Mutations in a minibinder against an ArnR1-like protein

The target is an ArnR1-like winged helix-turn-helix domain-containing protein from Sulfolobales.

Target sequence: MVKCSIEILNAILVAVYDATNGSLSAHVPLEAILRRFPGHLRGDVRRCVKELIKRGLLTLHPTRGSTTYQLTQRGLECATRLIKGEISSIEECY

Starting minibinder: EKFESSGGKRLAAYLKRQLRKKMEKLGYSQEEIEAGDAYFEANDAELEKVPPALERLLFSILFS

Structure prediction before any mutation:
């Protein structure tokens, strides 16, 4: 089992916020997230996106051509606080 | 700190802040930390021409 560091989880959430411009209605393909990361981290990112879904910060939006990802309301609030520096970790979002 | 809706710059700003915190934790001097900030500021126009390059550099430093 690949371990997801809190630092990578925080970075993924911020990356999704950035890709969706903070919109709850926007959804993005995995590649739009992956391309924000160097190649050696992308395997970890693929696996750790699932952890963010499990934690309720992202959700899946299946499309005809690919699976896409979307912020939940909680994910948006959490990412906003991370970006503003109000919290240091997604663990503070409960 | 300034947050703007400007084409994907939020990740880079977040990563720069995390780098500053990590340098403080590792015991870098304030002068060394400010030199790193000055490097990014002085090279900002060139790094913005290739936005993924800045993010990749910051990730490389943070997650090496």
């Amino acid at each position: 089992m690949v371990k997801c560091s809190i630092e990578i989880l925080n970075a993924i959430l911020v990356a999704v916020y950035d890709a969706t411009n903070g919109s709850l209605s926007a959804h993005v393909p995995l590649e739009a997230i992956l391309r924000r990361f160097p190649g050696h981290l992308r395997g970890d990112v693929r696996r750790c996106v699932k952890e963010l879904i499990k934690r309720g910060l992202l959700t899946l939006h299946p499309t005809r051509g690919s699976t896409t990802y979307q912020l939940t309301q909680r994910g948006l609030e959490c990412a906003t606080r991370l970006i503003k520096g109000e919290i240091s970790s997604i663990e503070e979002c409960y | 700190e300034k947050f703007e809706s400007s084409g994907g710059k939020r990740l880079a700003a977040y990563l720069k802040r995390q780098l500053r915190k990590k340098m403080e934790k590792l015991g870098y001097s304030q002068e060394e930390i400010e030199a790193g900030d000055a490097y990014f500021e002085a090279n900002d126009a060139e790094l913005e021409k290739v936005p993924p390059a800045l993010e990749r550099l910051l990730f490389s430093i943070l997650f090496s």

All structures and binding effects described here are computed predictions, not measurements.

The starting design is the first reference, the best design so far. The first mutant changes binder glutamate 1 to aspartate and phenylalanine 3 to isoleucine. Glu1 has no stable contact, while Phe3 rests against target Ile83. Predicted affinity is essentially unchanged, and the reference stays. Neither new residue engages the target, suggesting that this loop contact is dispensable.

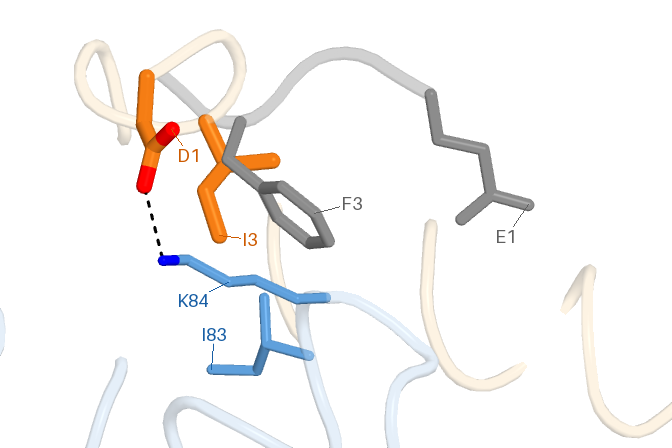
Phenylalanine 3 to isoleucine and glutamate 1 to aspartate, with old side chains gray, new ones orange, and target Ile83 and Lys84 blue. Each close-up shows one of several predicted models, with close polar atoms joined by dashes; a bond that most other predictions lack is treated as absent in the text.

Leucine 11 to glutamate is paired with phenylalanine 63 to valine. Leu11, in the binder's first helix, sits against target Val14, Ala15 and Arg36, and its backbone hydrogen-bonds to Asp18. Phe63, in the fourth helix, meets target Glu7, Ile8 and Leu41. The pair is predicted to weaken binding and is dropped. No reliable pose emerges; a charge in a largely nonpolar patch and the loss of a ring could each be responsible.

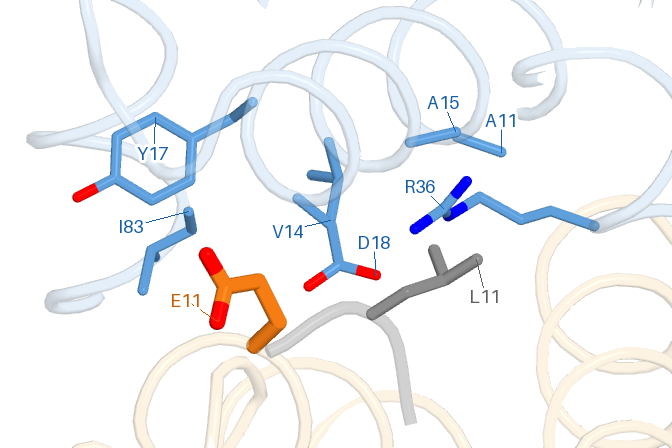
Leucine 11 to glutamate, with target Val14, Ala15, Asp18 and Arg36.

The next mutant combines glutamate 1 to lysine, lysine 9 to arginine and lysine 21 to valine. Glu1 has no partner, while Lys9 and Lys21 in the first helix only graze target Asp18 and Ser88, respectively. The mutations are predicted to be tolerated, without displacing the reference. Arg9 brushes target Asp18 and Arg36, the other two make no lasting contact, and binder Gly8 loses its backbone bond to target Arg36. These side chains appear peripheral.

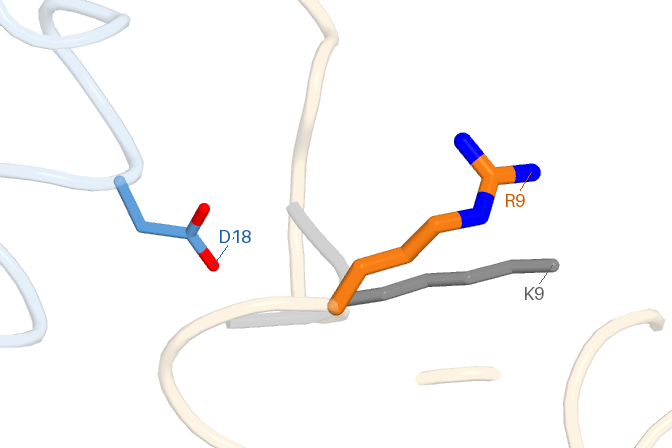
Lysine 9 to arginine, with target Asp18.

Phenylalanine 3 to aspartate comes with tyrosine 14 to glutamate. Phe3 touches target Ile83, and Tyr14, in the first helix, lies against target Val14. Predicted affinity decreases, and neither is kept. The binder cannot be placed with confidence, plausibly because acids replace rings at nonpolar contacts.

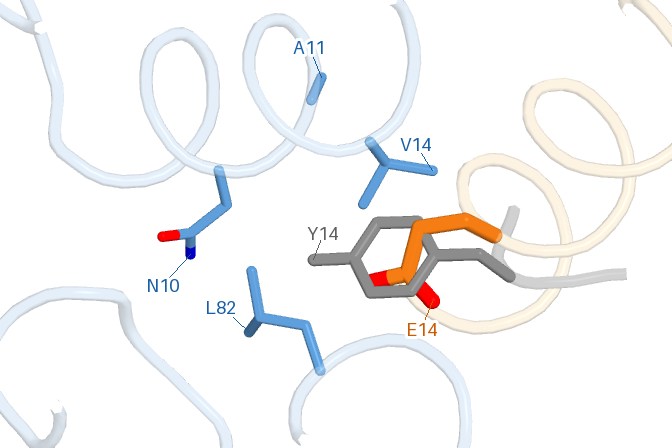
Tyrosine 14 to glutamate, with target Asn10, Ala11, Val14 and Leu82.

Tyrosine 14 to glycine and phenylalanine 63 to valine replace the rings on target Val14 and on target Glu7, Ile8 and Leu41. This is predicted to be damaging, so the reference holds. The pose is uncertain, but both mutations remove packing surface, and glycine may also loosen the helix.

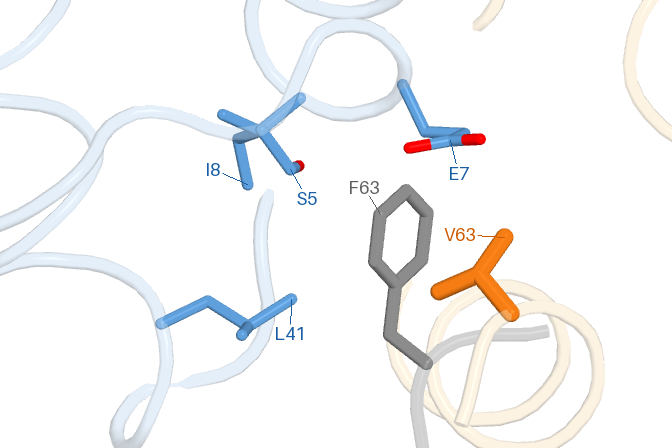
Phenylalanine 63 to valine, overlaid on the reference pose with target Glu7, Ile8 and Leu41.

Another mutant changes lysine 9 to arginine, arginine 10 to tyrosine and tyrosine 14 to arginine. Lys9 skims target Asp18, and Tyr14 covers target Val14. Arg10 lies against target Tyr17, Asp18 and Ile83, with a salt bridge and backbone bond to Asp18 and a hydrogen bond to Asn21. The modelled interface deteriorates, and the mutant is discarded. It has no dependable pose. Since Arg9 is tolerated in an earlier mutant, positions 10 and 14 are the likelier causes.

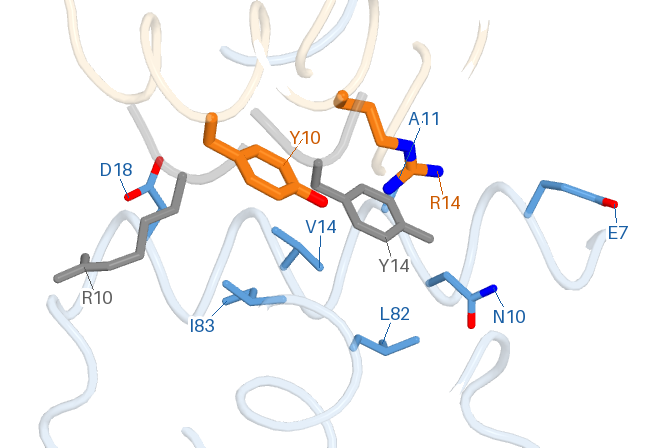
Arginine 10 to tyrosine and tyrosine 14 to arginine, overlaid on the reference pose with target Val14, Asp18 and Ile83.

Tyrosine 14 to serine and phenylalanine 63 to tryptophan again alter the contacts with target Val14 and the patch around target Ile8. They are predicted to weaken binding and are not retained. Without a trustworthy pose, lost packing from serine cannot be separated from possible crowding by tryptophan.

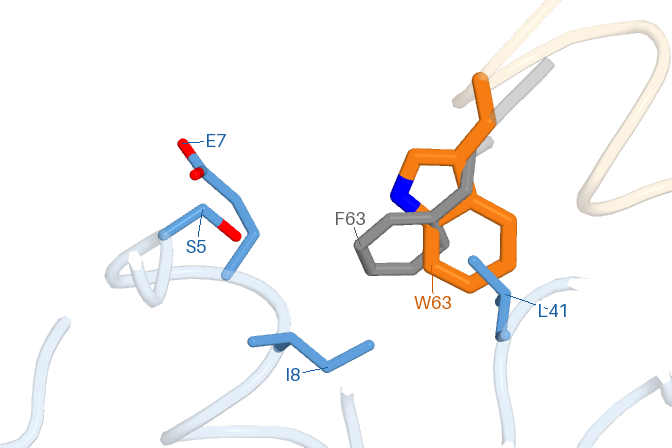
Phenylalanine 63 to tryptophan, overlaid on the reference pose with target Glu7, Ile8 and Leu41.

Arginine 10 to glutamine and tyrosine 14 to aspartate change the partners of target Asp18 and Val14. Predicted affinity decreases, leaving the reference in place. The pose is again unresolved. Every mutant lacking Tyr14 fares worse, which suggests that its ring matters, although none changes it alone.

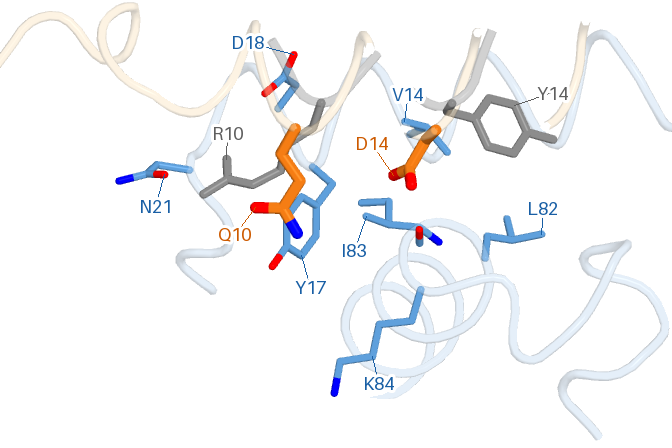
Arginine 10 to glutamine and tyrosine 14 to aspartate, overlaid on the reference pose with target Val14, Tyr17 and Asp18.

Phenylalanine 3 to tyrosine accompanies leucine 11 to tyrosine. Phe3 touches target Ile83, and Leu11 rests on target Val14, Ala15 and Arg36. The modelled interface improves, making this the reference. Tyr3 has no stable contact, whereas Tyr11 spans target Val14, Ala15, Asp18 and Ile83, and binder Tyr14 also reaches Ile83. The wider packing may outweigh the backbone bonds lost by binder Gly8 and Arg10.

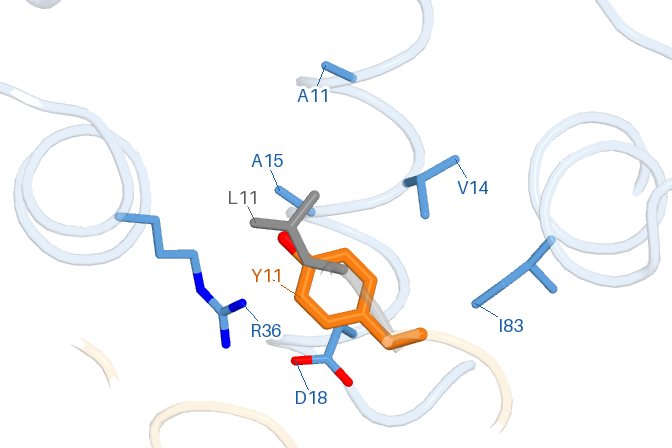
Leucine 11 to tyrosine, with target Val14, Ala15, Asp18 and Ile83.

Next come glutamate 4 to asparagine, at a loop position without a partner, and tyrosine 11 to leucine, at the ring reaching from target Val14 to Ile83. The pair is predicted to be damaging and is dropped. The binder shifts, Asn4 grazes target Asn21, and Leu11 meets target Val14 and Arg36 with a backbone bond to Asp18. Binder positions 11 and 14 both lose target Ile83, a possible cause.

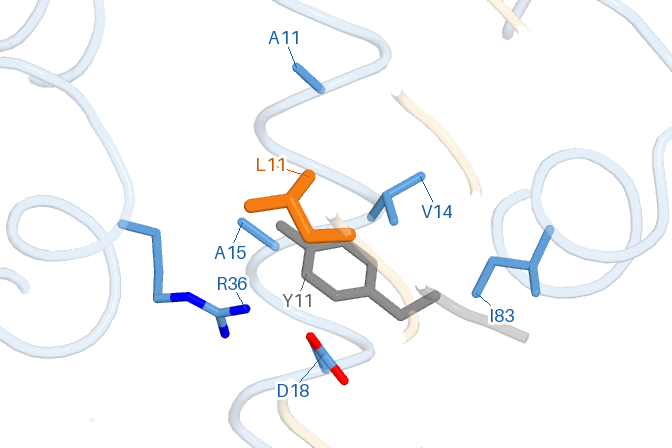
Tyrosine 11 to leucine, with target Val14, Asp18, Arg36 and Ile83.

Tyrosine 3 to phenylalanine and glutamate 4 to asparagine are combined with phenylalanine 59 to tryptophan. Of the old residues, only Phe59 in the fourth helix contacts the target, at Ala11 and Phe37. Predicted affinity increases, and all three mutations carry forward. Trp59 keeps those contacts and adds target Val14, while the loop residues remain unengaged. The larger ring probably fills this nonpolar surface better, though its effect is not isolated.

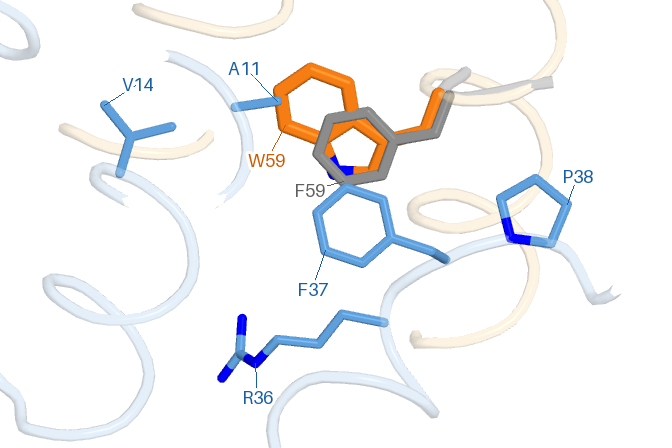
Phenylalanine 59 to tryptophan, with target Ala11, Val14 and Phe37.

Glycine 7 to proline is paired with phenylalanine 63 to tyrosine. Loop residue Gly7 brushes target Asp18 and Asn21, and Phe63 covers target Glu7, Ile8, Ala11 and Leu41. Predicted affinity holds about level, so the reference remains. In a shifted pose, Pro7 skims target Asp18 and Tyr63 loses target Ala11. New hydrogen bonds from binder Gly8, Arg10 and Tyr11 may offset lost packing.

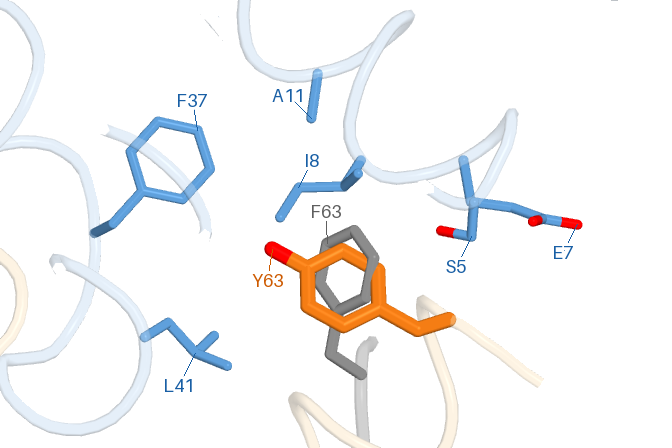
Phenylalanine 63 to tyrosine, with target Glu7, Ile8, Ala11 and Leu41.

The following mutant changes glycine 8 to serine and arginine 10 to isoleucine. Gly8 lightly touches target Asp18, and Arg10, now without its salt bridge, sits near the like charge of target Lys84. The pair is predicted to strengthen binding and enters the reference. Ser8 hydrogen-bonds to target Asp18, and Ile10 nestles against target Tyr17 and Ile83. The binder moves, bringing Phe3 onto target Arg36 and bonding Asn4 to the backbone of target Arg35, while its Glu55 loses a salt bridge to target Arg36. Trading repulsion for nonpolar packing probably helps, as may the serine bond.

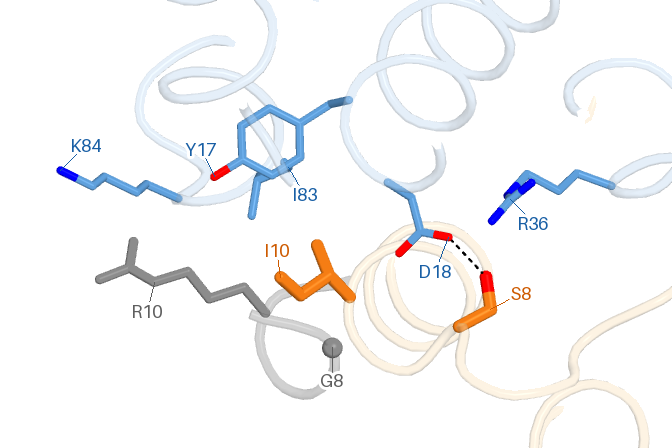
Arginine 10 to isoleucine and glycine 8 to serine, with target Tyr17, Asp18, Ile83 and Lys84.

Lysine 21 to arginine comes with phenylalanine 63 to tyrosine. Lys21 has no stable partner, while Phe63 contacts target Glu7, Ile8, Ala11, Phe37 and Leu41. The modelled interface deteriorates, and neither is kept. Arg21 stays unengaged, and Tyr63 loses target Ala11 and Phe37. The hydroxyl may suit this nonpolar patch poorly, a cost perhaps masked in the Pro7 mutant.

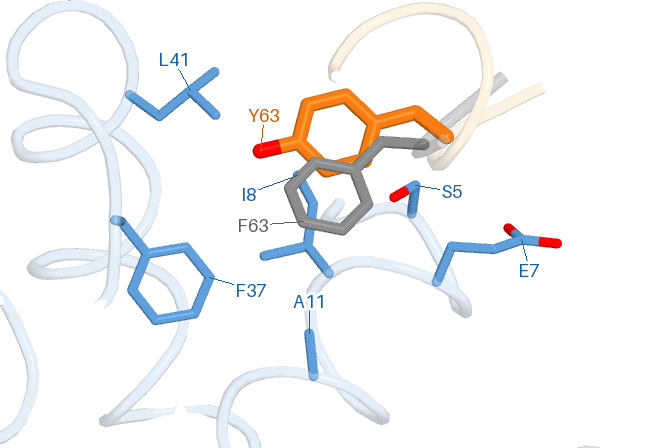
Phenylalanine 63 to tyrosine, with target Ile8, Ala11, Phe37 and Leu41.

Serine 8 to aspartate is combined with tyrosine 11 to threonine. Ser8 bonds to target Asp18, and Tyr11 lies across target Val14, Ala15, Asp18 and Arg36, hydrogen-bonding to the Arg36 backbone. Predicted affinity decreases sharply, and the reference stands. The pose changes, Asp8 merely grazes target Asp18 and Asn21, and Thr11 retains only target Asp18. Binder Phe3, Asn4 and Ile10 also lose contacts. Repulsion between the aspartates and an undersized side chain at position 11 are both plausible causes.

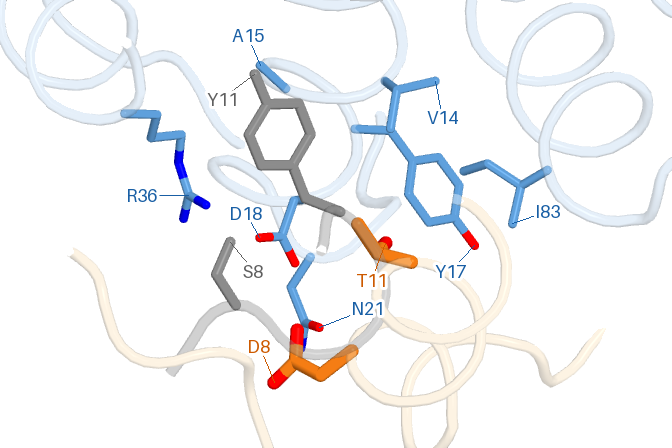
Tyrosine 11 to threonine and serine 8 to aspartate, with target Val14, Ala15, Asp18 and Arg36.

Tyrosine 11 to leucine now accompanies leucine 57 to arginine. Tyr11 has the contacts just described, and Leu57 in the fourth helix has no steady ones. The combination is predicted to be advantageous and becomes the reference. Leu11 preserves the packing partners of tyrosine, and Arg57 has no lasting contact. The backbones of binder Lys9, Ile10 and Leu11 bond to target Asp18, and that of binder Gly7 to target Arg36, while the Ser8 and Asn4 bonds disappear. Target Asp18 seems to cap the start of the binder's helix. Leucine may allow this in the newer background with Ser8 and Ile10, which could explain its different earlier outcome, but Arg57 may also contribute.

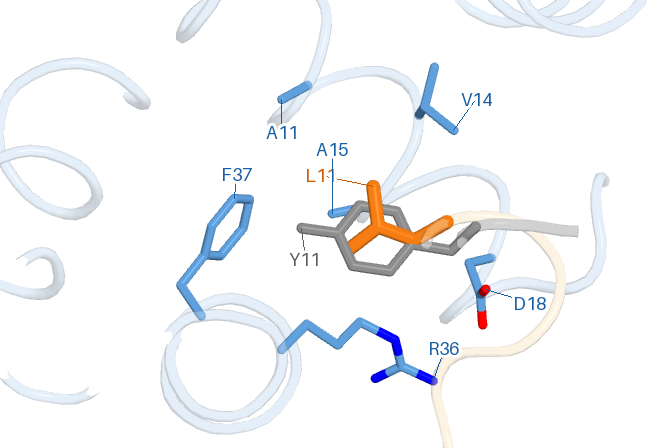
Tyrosine 11 to leucine, with target Val14, Ala15, Asp18 and Arg36.

A further mutant joins phenylalanine 3 to leucine, tryptophan 59 to tyrosine and phenylalanine 63 to tyrosine. Phe3 rests on target Arg36, Trp59 on target Phe37, Pro38 and Leu41, and Phe63 on target Glu7, Ile8, Ala11 and Leu41. The set is predicted to weaken binding and is discarded. Leu3 only brushes target Arg35 and Arg36, Tyr59 loses target Phe37, and binder Glu1 and Lys9 lose backbone bonds. Tyr63 keeps its packing and gains a backbone bond to target Ser5, so the smaller side chains at 3 and 59 seem likelier causes.

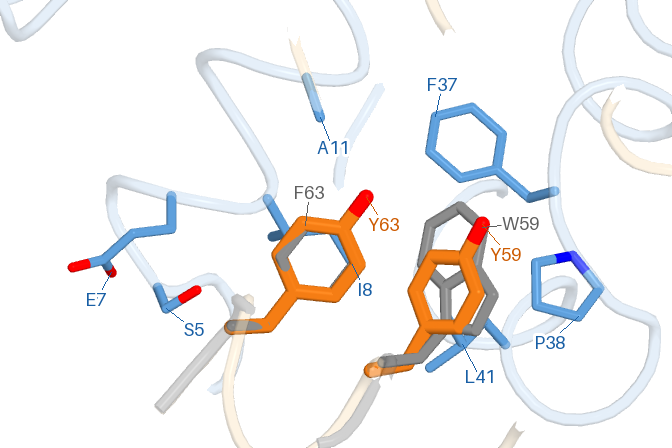
Phenylalanine 63 to tyrosine and tryptophan 59 to tyrosine, with target Ser5, Ile8, Phe37, Pro38 and Leu41.

The best design overall is the reference carrying Asn4, Ser8, Ile10, Arg57 and Trp59, with Phe3 and Leu11 restored. Its interface is modelled with confidence, and its predicted affinity is far above that of the start.

Final sequence: EKFNSSGSKILAAYLKRQLRKKMEKLGYSQEEIEAGDAYFEANDAELEKVPPALERRLWSILFS

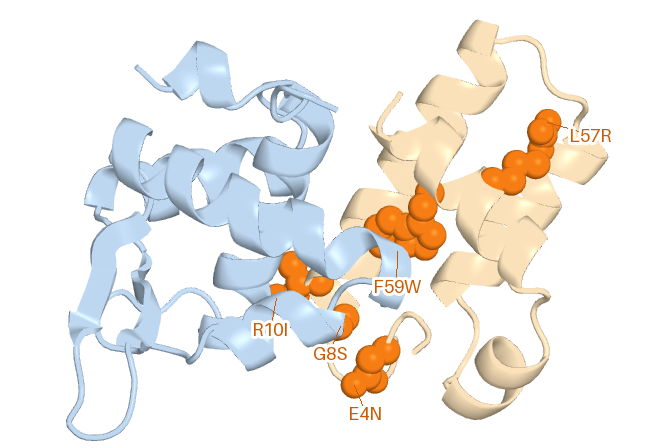
The final complex, with the target pale blue, the binder pale orange and side chains that differ from the start as orange spheres.

The predictions favor a first helix that lays nonpolar side chains over target Val14, Ala15, Tyr17, Leu82 and Ile83 and offers its backbone to target Asp18. In the binder, that means isoleucine at 10, tyrosine at 14, and leucine or tyrosine at 11 depending on the surrounding sequence. On the fourth helix they favor Trp59 against target Phe37, Pro38 and Leu41, and Phe63 against target Ile8, Ala11 and Leu41. Binder Phe3 adds a ring against target Arg36 in the final pose.

The predictions disfavor small or charged residues at binder positions 11 and 14, an acid facing target Asp18, and a positive charge beside target Lys84, and no mutant replacing Phe63 comes out ahead. Because the mutations come in groups, each of these preferences remains an inference.